# Designing a minibinder for flavin prenyltransferase UbiX

The target, bacterial UbiX: MSESKPGELTTGSTPISKELVVGVSGASGSIIAARLVSYLLEAGHRVHLVASKTGKLVAHDELEVPEGTRGVFPDMEHENLKEWGEKNFFAPFASGTAPIDGMVIVPCSMSTLASLAHGISDNLLKRAGEVMLKERRPLIIVPRESPLDRIHLRNMLTLSESGAVIIPPVLTFYQHPGDSVSEQVDFVVSRILDHLGISNELFHRWGSEA

The starting binder, 77 residues long: GPEDKVDIVTFRQGQYVLIVVFAKDGKVLIQAEADLKKKKILMAEFIEKYVNEFSKVTGLTKEDLIEIVEKIIKKLS

Predicted structure:
């Protein structure tokens, strides 16, 4: 029996590794996705990363990724990371038979939100989301839009009623002014990890020890 | 009361709630995320242009809008 890492659930065997899909669509907040993927890989999980065309463009702009870079995020290489093109419907997670433990869409654009709420699966990211819903697997959605309108809210309700978890990012703490951007990102990532059932100390370490 | 001047839509996910307050003409005045367990507003964003227009017609202030949000948090808690 191998020793477990601190903070990991164990039953006297090796730590449980998850196989996850992370979708990046065309909305602000790419740093949240980058932080999440980095954390998941460091914690020993397998990550399938898929970005929409617009999601990749926004991420490259926001994270100042060098021109010509093939991946979505800068300097992210890992044996457990696989990136997929949005048009590659031969990806294993495009089928409900693949043993995917869950999916996170962060950031989630209003267009992607609307498509999912209405069963439109015209790219790999949206197809993977549909598979999570129909297989009753965890689907966590982090929408990014301000102001929201009633159509956005109706689509969020539709997906919540269908089993998805909607976590709007917290950009500014009203009751705790002055928190850094890094702490706000870690707060959102910790909420995502909680819904995936992944033990984490991001919030405790970054926000509450002072 | 001030509540008669607005429409309110809430979206709850576990202990968290998103509260969106609309003027009667459909324009968003404030959108807020709150922690219902801690009874605390986490984020509040005013749509300044629309709040200014709303205040000229109704006399209600940003403080009044926050009080509406706080009342909703209390009701949902």
């Amino acid at each position: 029996m191998s020793e477990s890492k601190p903070g990991e659930l164990t039953t006297g065997s090796t730590p449980i590794s998850k196989e996850l899909v992370v979708g990046v669509s065309g909305a602000s907040g790419s740093i949240i996705a980058a932080r999440l993927v980095s954390y998941l890989l460091e914690a020993g999980h397998r990550v399938h990363l898929v970005a929409s065309k617009t999601g990749k463009l926004v991420a490259h702009d926001e994270l100042e990724v060098p021109e010509g870079t093939r991946g979505v995020f800068p300097d992210m290489e890992h044996e457990n990371l696989k990136e997929w093109g949005e048009k590659n419907f031969f990806a294993p997670f495009a089928s409900g038979t693949a043993p995917i433990d869950g999916m996170v869409i962060v950031p989630c654009s209003m267009s992607t939100l609307a498509s999912l709420a209405h069963g439109i699966s015209d790219n790999l990211l949206k197809r993977a989301g549909e598979v999570m819903l129909k297989e009753r697997r965890p689907l966590i959605i982090v929408p990014r839009e301000s102001p929201l309108d009633r159509i956005h809210l109706r689509n969020m309700l539709t997906l919540s009623e269908s089993g998805a978890v909607i976590i709007p990012p917290v950009l500014t703490f009203y009751q705790h002014p002055g928190d850094s951007v890094s702490e706000q990102v870690d707060f959102v990532v910790s909420r995502i990890l909680d819904h995936l059932g992944i033990s984490n100390e991001l919030f405790h370490r970054w926000g509450s020890e002072a | 009361g001030p509540e008669d001047k607005v429409d309110i839509v809430t979206f709850r996910q576990g202990q968290y709630v998103l509260i969106v307050v609309f003027a009667k003409d459909g324009k968003v005045l404030i959108q807020a995320e709150a922690d219902l367990k801690k009874k605390k507003i986490l984020m509040a964003e005013f749509i300044e242009k629309y709040v200014n227009e709303f205040s000229k017609v109704t006399g209600l202030t940003k403080e009044d809008l926050i009080e509406i949000v706080e009342k909703i948090i209390k009701k949902l808690s």

The binder lays four strands and their loops against the target. The site includes a loop from Glu145 to Asp149, a helix bearing Arg150, Leu153, Met156, Leu157 and Ser160, a strand and loop from Val165 to Tyr174, and a helix bearing Phe187 and Arg191.

All structures and binding effects here come from computation, and none has been measured. Each variant is built on the running best and compared with it, beginning with the starting binder.

## Glutamine 31 to lysine

Problem: What happens when binder glutamine 31, in strand 3, becomes lysine?

Solution: Predicted affinity falls sharply. Gln31 rests on target Pro147 and hydrogen-bonds to the Leu148 backbone, whereas the lysine variant cannot be placed reliably. An amide both donates and accepts hydrogen bonds, so lysine, only a donor, may be a poor substitute.

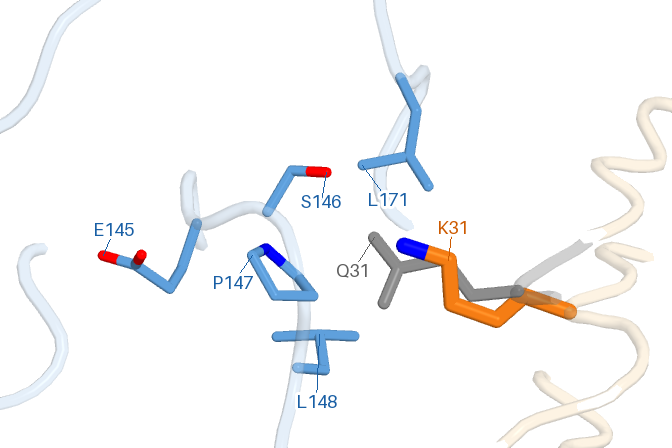
Glutamine 31 to lysine near target Pro147 and Leu148, with the old side chain gray, the new one orange and target residues blue. In every panel, a dashed line is a polar contact in that particular model; the text follows the consensus of the predictions, so the two can differ.

## Glycine 26 to glutamine, isoleucine 41 to leucine

Problem: How does the binder fare with glycine 26 to glutamine and isoleucine 41 to leucine?

Solution: The calculation strongly disfavors the pair. Loop residue Gly26 only grazes target Arg150, and Ile41 in strand 4 has no lasting target contact. The variant's binding position is uncertain, and neither change can be singled out.

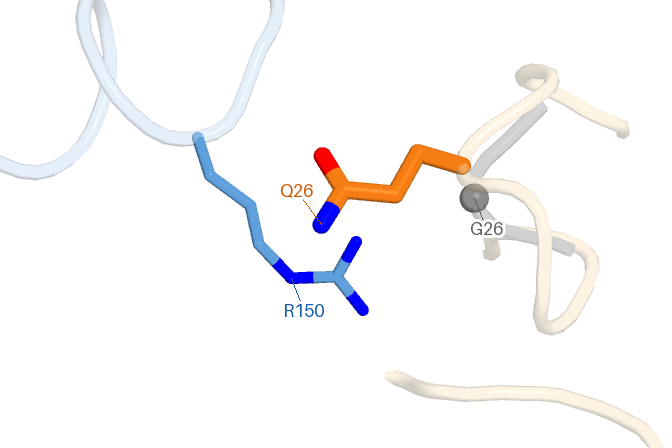
Glycine 26 to glutamine beside target Arg150, overlaid on the earlier pose.

## Leucine 42 to alanine

Problem: What does leucine 42 to alanine do in strand 4?

Solution: Computed binding goes up. Leu42 lies against target Phe187, while the small alanine just brushes Phe173. These contacts do not explain the gain. Ala42 enters the running best.

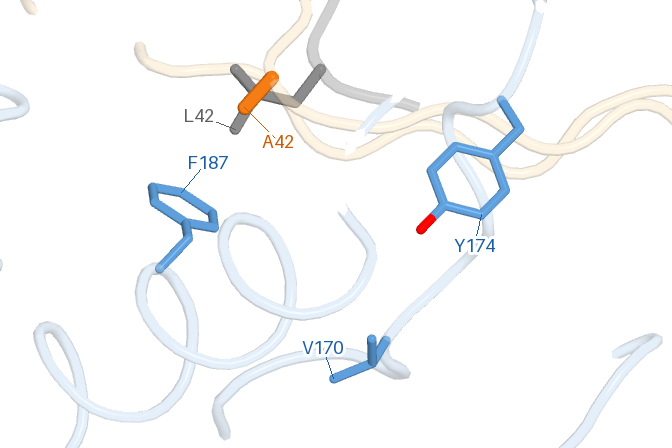
Leucine 42 to alanine near target Val170, Tyr174 and Phe187.

## Valine 28 to glutamine, glutamate 33 to isoleucine

Problem: What follows from combining valine 28 to glutamine with glutamate 33 to isoleucine?

Solution: Predicted binding is greatly reduced. Loop residue Val28 sits on target Pro147, and Glu33 in strand 3 touches Pro168 and forms a salt bridge with Arg191. No dependable pose emerges afterward, and either change could be responsible.

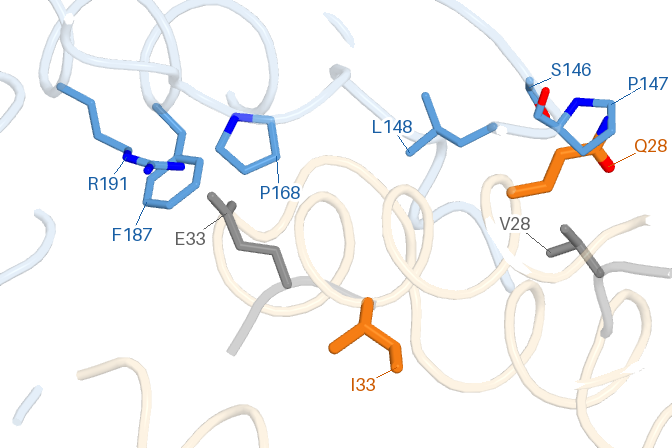
Valine 28 to glutamine and glutamate 33 to isoleucine near target Pro147, Pro168 and Arg191, overlaid on the earlier pose.

## Glutamine 31 to valine

Problem: How does glutamine 31 to valine affect binding?

Solution: Computed binding drops steeply, leaving the pose in doubt. Valine is nonpolar and cannot reproduce Gln31's hydrogen bond to the target's Leu148 backbone. Together with the lysine result, this suggests that the amide matters.

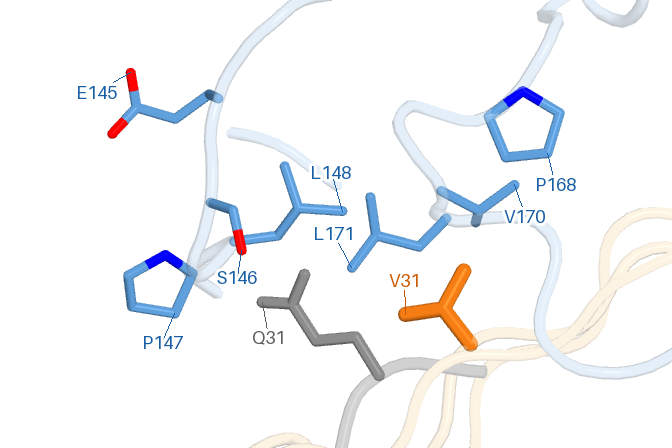
Glutamine 31 to valine beside target residues Glu145 to Leu148.

## Glutamate 45 to serine

Problem: What is the effect of glutamate 45 to serine, in strand 4?

Solution: Predicted affinity falls a long way. Glu45 hydrogen-bonds to target Ser146 and leans on Leu171, but serine keeps no stable contact. It is probably too short to span the gap.

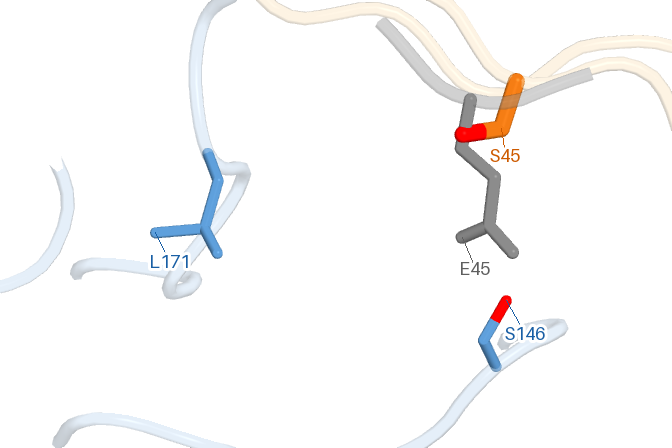
Glutamate 45 to serine near target Ser146 and Leu171.

## Valine 28 to asparagine

Problem: What comes of changing valine 28 to asparagine?

Solution: The calculation favors it. Asparagine keeps valine's contact with target Pro147 and adds a hydrogen bond to the Leu148 backbone. A compact amide seems to suit this loop's exposed backbone. Asn28 is carried forward.

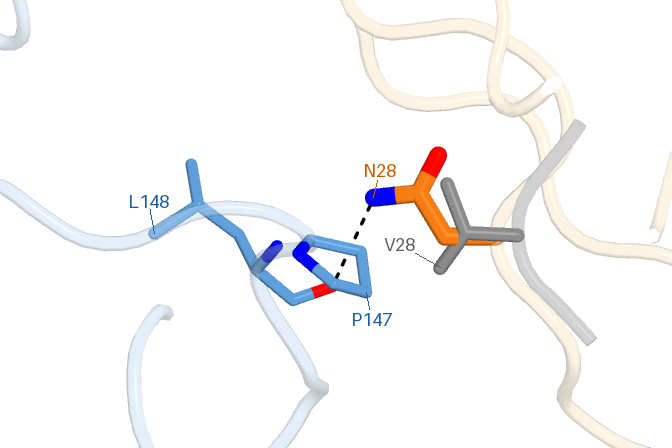
Valine 28 to asparagine beside target Pro147 and Leu148.

## Glutamate 33 to threonine, threonine 58 to glycine

Problem: How do glutamate 33 to threonine and threonine 58 to glycine perform together?

Solution: Predicted binding is improved. Position 33 trades its salt bridge with target Arg191 for packing against Pro168 and Val170, and binder Gln31 gains a hydrogen bond to the Glu145 backbone. Loop position 58 makes no persistent target contact in either form. A closer fit around Thr33 is plausible, but the credit cannot be divided. Both changes join the running best.

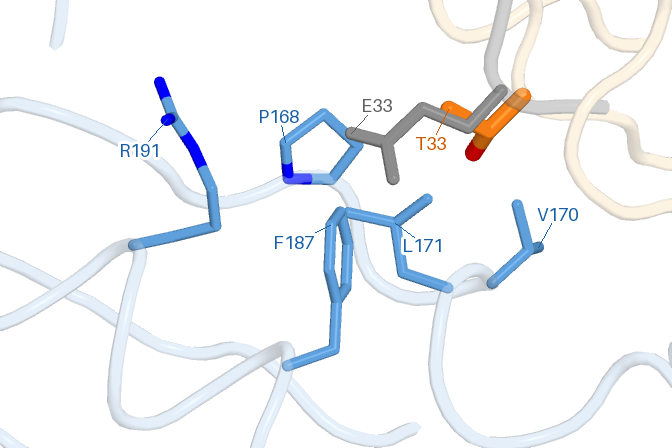
Glutamate 33 to threonine near target Pro168, Val170 and Arg191.

## Glycine 26 to aspartate

Problem: What does glycine 26 to aspartate do?

Solution: Computed binding goes down markedly. Where glycine has no steady contact, aspartate forms a salt bridge with target Arg150, but binder Met43 loses touch with target Thr172. The loop may need glycine's flexibility, which would also fit the earlier Gln26 variant.

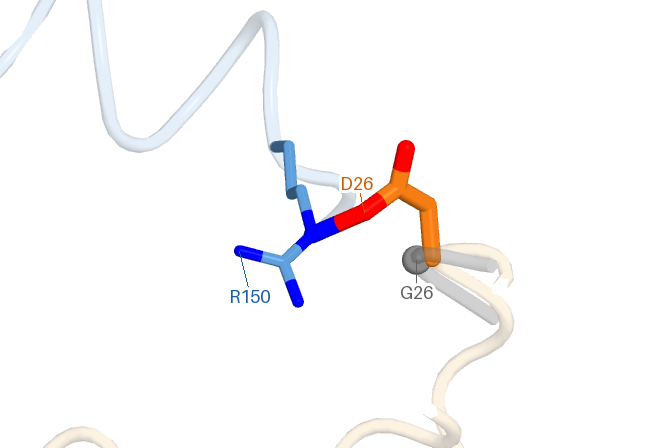
Glycine 26 to aspartate beside target Arg150, with the old binder overlaid on the new pose.

## Valine 9 to alanine, tyrosine 16 to phenylalanine

Problem: What results from valine 9 to alanine with tyrosine 16 to phenylalanine?

Solution: Predicted binding is essentially unchanged. In strand 1, alanine retains little of valine's contact with target Leu153. In strand 2, phenylalanine keeps tyrosine's packing against Phe187 and Arg191 and adds Val170. The effects may be small or may cancel. Neither change is kept.

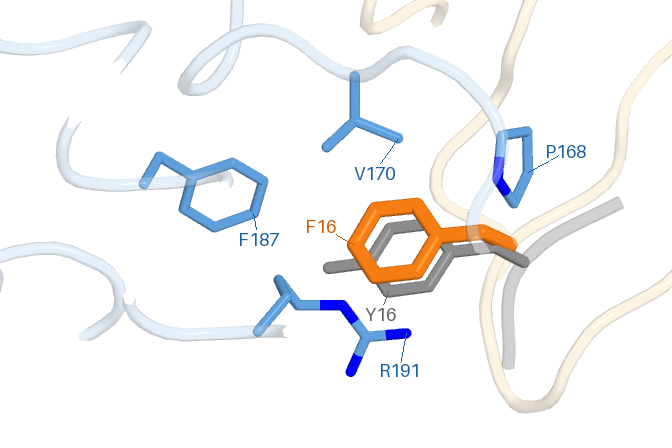
Tyrosine 16 to phenylalanine near target Val170, Phe187 and Arg191.

## Phenylalanine 22 to glutamate

Problem: How does the design respond to phenylalanine 22 to glutamate, in strand 2?

Solution: The change is heavily disfavored by the calculation, and no trustworthy pose is found. Phe22 covers target Asp149, Arg150 and Leu153. Glutamate removes that broad nonpolar face and may bring negative charge too near Asp149.

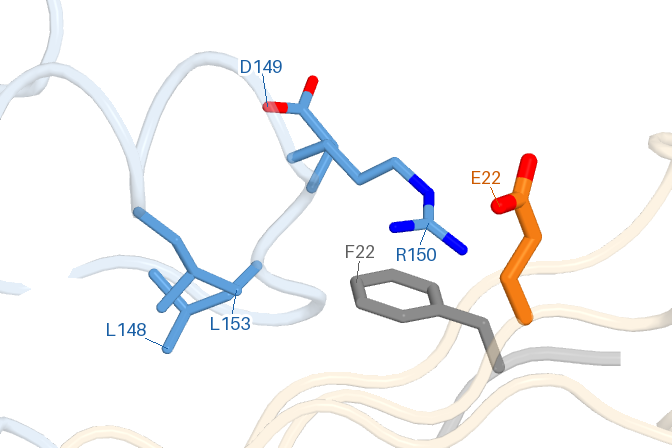
Phenylalanine 22 to glutamate near target Asp149, Arg150 and Leu153, overlaid on the earlier pose.

## Phenylalanine 11 to tyrosine, glutamine 13 to asparagine

Problem: What happens in strand 1 with phenylalanine 11 to tyrosine and glutamine 13 to asparagine?

Solution: Predicted affinity falls. Tyr11 hydrogen-bonds to target Ser160 and still touches Ile166, but gives up Met156 and Leu157. Asn13 keeps Pro168, loses Val165 and hydrogen-bonds to Arg191. Binder Glu45 also gains a salt bridge with target Arg144. The new polar contacts apparently do not repay the lost packing, though each change's share is unknown.

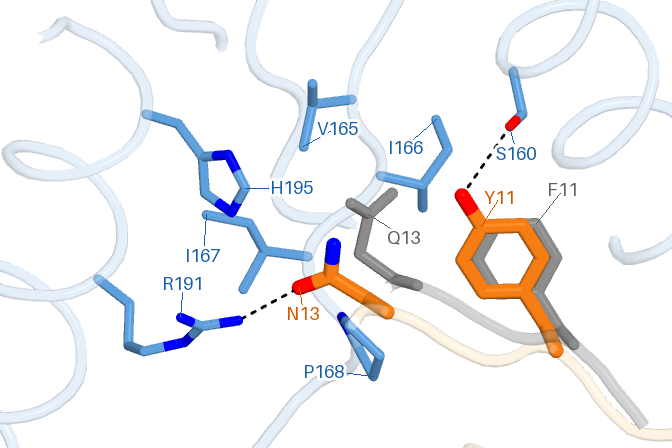
Phenylalanine 11 to tyrosine and glutamine 13 to asparagine near target Ser160, Ile166 and Arg191.

## Alanine 42 to leucine

Problem: What does alanine 42 to leucine do in the current design?

Solution: Computed binding goes up. Ala42 has no regular target contact by now, while leucine reaches both Val170 and Phe187. This reverses the earlier preference, perhaps because neighboring Thr33 leaves leucine a better fit than Glu33 does. Leu42 returns to the running best.

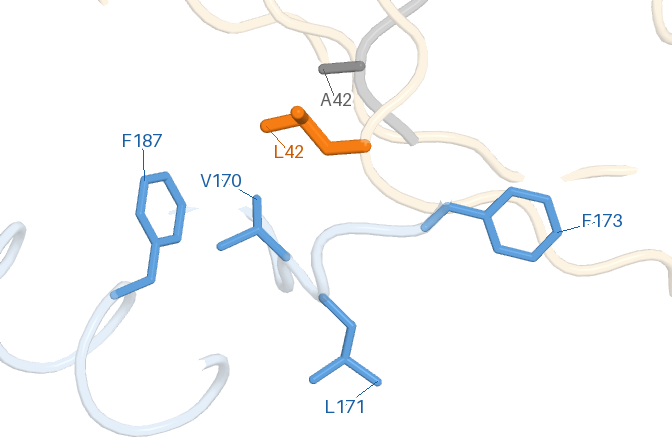
Alanine 42 to leucine near target Val170 and Phe187.

## Glutamine 31 to lysine, with Asn28 and Thr33

Problem: How does glutamine 31 to lysine fare in these surroundings?

Solution: Again predicted binding is severely reduced, with no credible placement. Gln31 now hydrogen-bonds to the backbones of target Glu145 and Leu148, an arrangement lysine is unlikely to match.

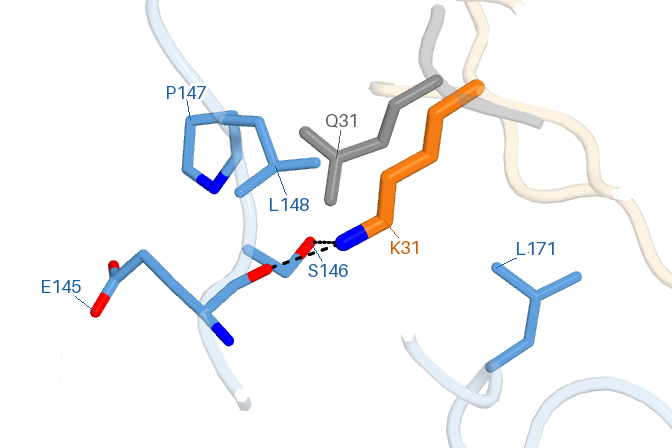
Glutamine 31 to lysine beside target Glu145, Pro147 and Leu148.

## Asparagine 28 to arginine

Problem: What follows from asparagine 28 to arginine?

Solution: Predicted affinity plunges, and the pose becomes uncertain. Asn28 fits against target Pro147 and bonds to the Leu148 backbone. Arginine may be too long for this spot, as glutamine may be in the earlier paired change.

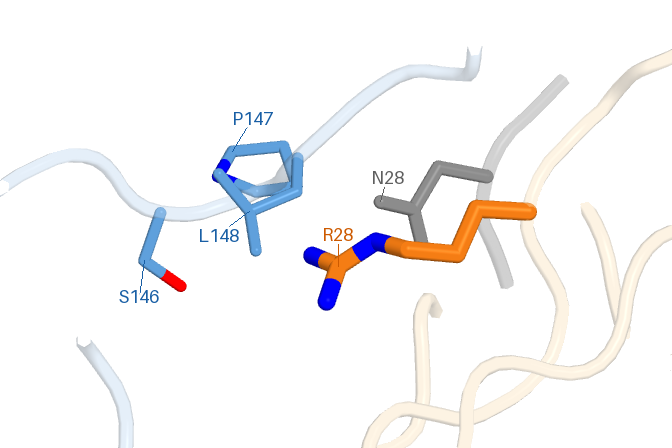
Asparagine 28 to arginine near target Pro147 and Leu148.

## Tyrosine 16 to leucine

Problem: What is the effect of tyrosine 16 to leucine?

Solution: Computed binding holds about level. Leucine touches target Pro168 instead of Phe187 and Arg191. Binder Thr33 and Leu42 lose Val170, while Gln13 gains packing and a backbone hydrogen bond with Ile166, which may compensate. Tyr16 stays.

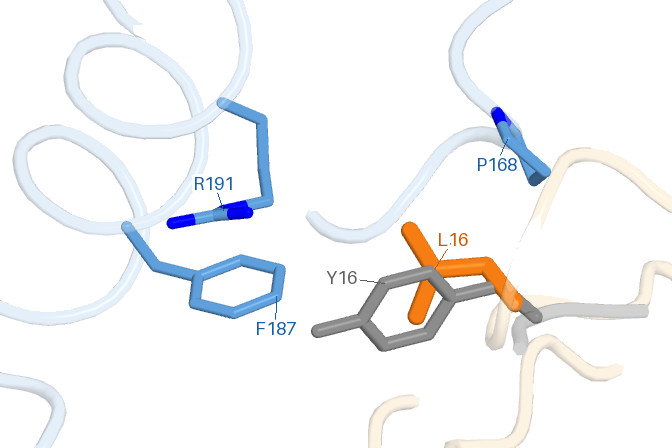
Tyrosine 16 to leucine near target Pro168, Phe187 and Arg191.

## Leucine 42 to glutamate

Problem: How does leucine 42 to glutamate affect the design?

Solution: Predicted binding is reduced. Glutamate keeps target Phe187 and forms a salt bridge with Arg191, but loses Val170. Binder Thr33 loses Val170 too, along with its hydrogen bond to the Pro169 backbone, and Met43 shifts from Pro169 to Gln184 and Phe187. The charge seems to unsettle this largely nonpolar patch.

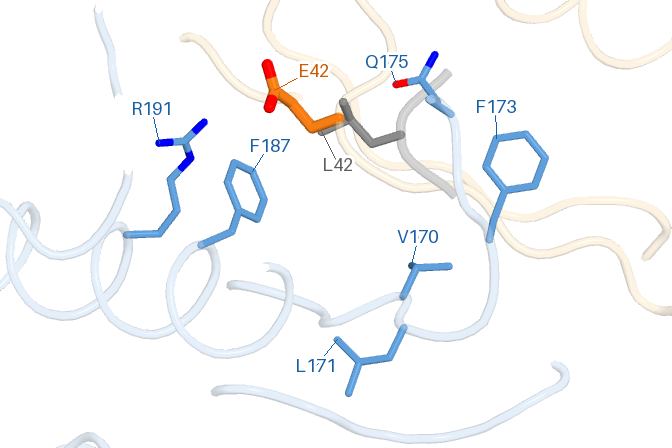
Leucine 42 to glutamate near target Val170, Phe187 and Arg191.

## Leucine 18 to valine

Problem: What comes of leucine 18 to valine, in strand 2?

Solution: The calculation disfavors it. Leu18 rests on target Leu148, while valine contacts Pro168 instead. Binder Gln13 gains a hydrogen bond to the Ile166 backbone, but this apparently cannot offset valine's shorter reach.

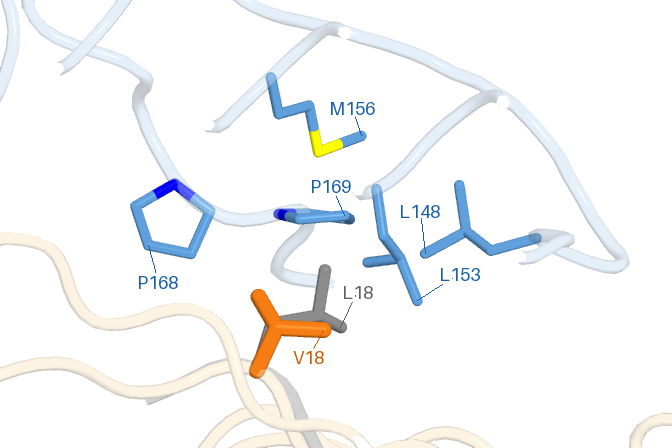
Leucine 18 to valine near target Leu148 and Pro168.

## The final design

The overall best carries valine 28 to asparagine, glutamate 33 to threonine and threonine 58 to glycine, with leucine restored at 42. Its predicted binding is far better than that of the start, and its interface is modelled with confidence.

Final sequence: GPEDKVDIVTFRQGQYVLIVVFAKDGKNLIQATADLKKKKILMAEFIEKYVNEFSKVGGLTKEDLIEIVEKIIKKLS

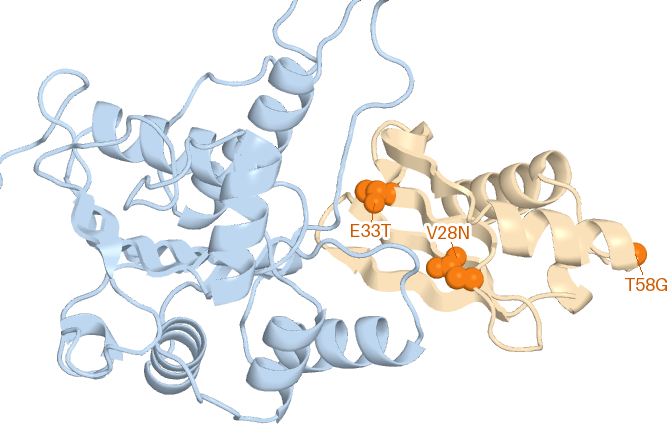
The final complex, with the target pale blue, the binder pale orange and side chains that differ from the start as orange spheres.

## What this target wants

Along the target loop from Glu145 to Leu148, the predictions favor polar side chains of the right length: binder Asn28 and Gln31 for the backbone, and Glu45 for Ser146.

Beside that loop, they favor nonpolar cover: binder Leu18 on target Leu148, Phe22 on Arg150 and Leu153, and probably Phe11 on Met156 and Leu157. Near target Pro168, Val170 and Phe187, the preferred arrangement is a small threonine at 33 with leucine at 42. Position 16 is more tolerant.

The calculations argue against lysine or valine at 31, arginine at 28, shorter side chains at 18 or 45, and replacing Gly26. They also disfavor acidic residues at 22, 26 and 42, even where these form a salt bridge with a target arginine.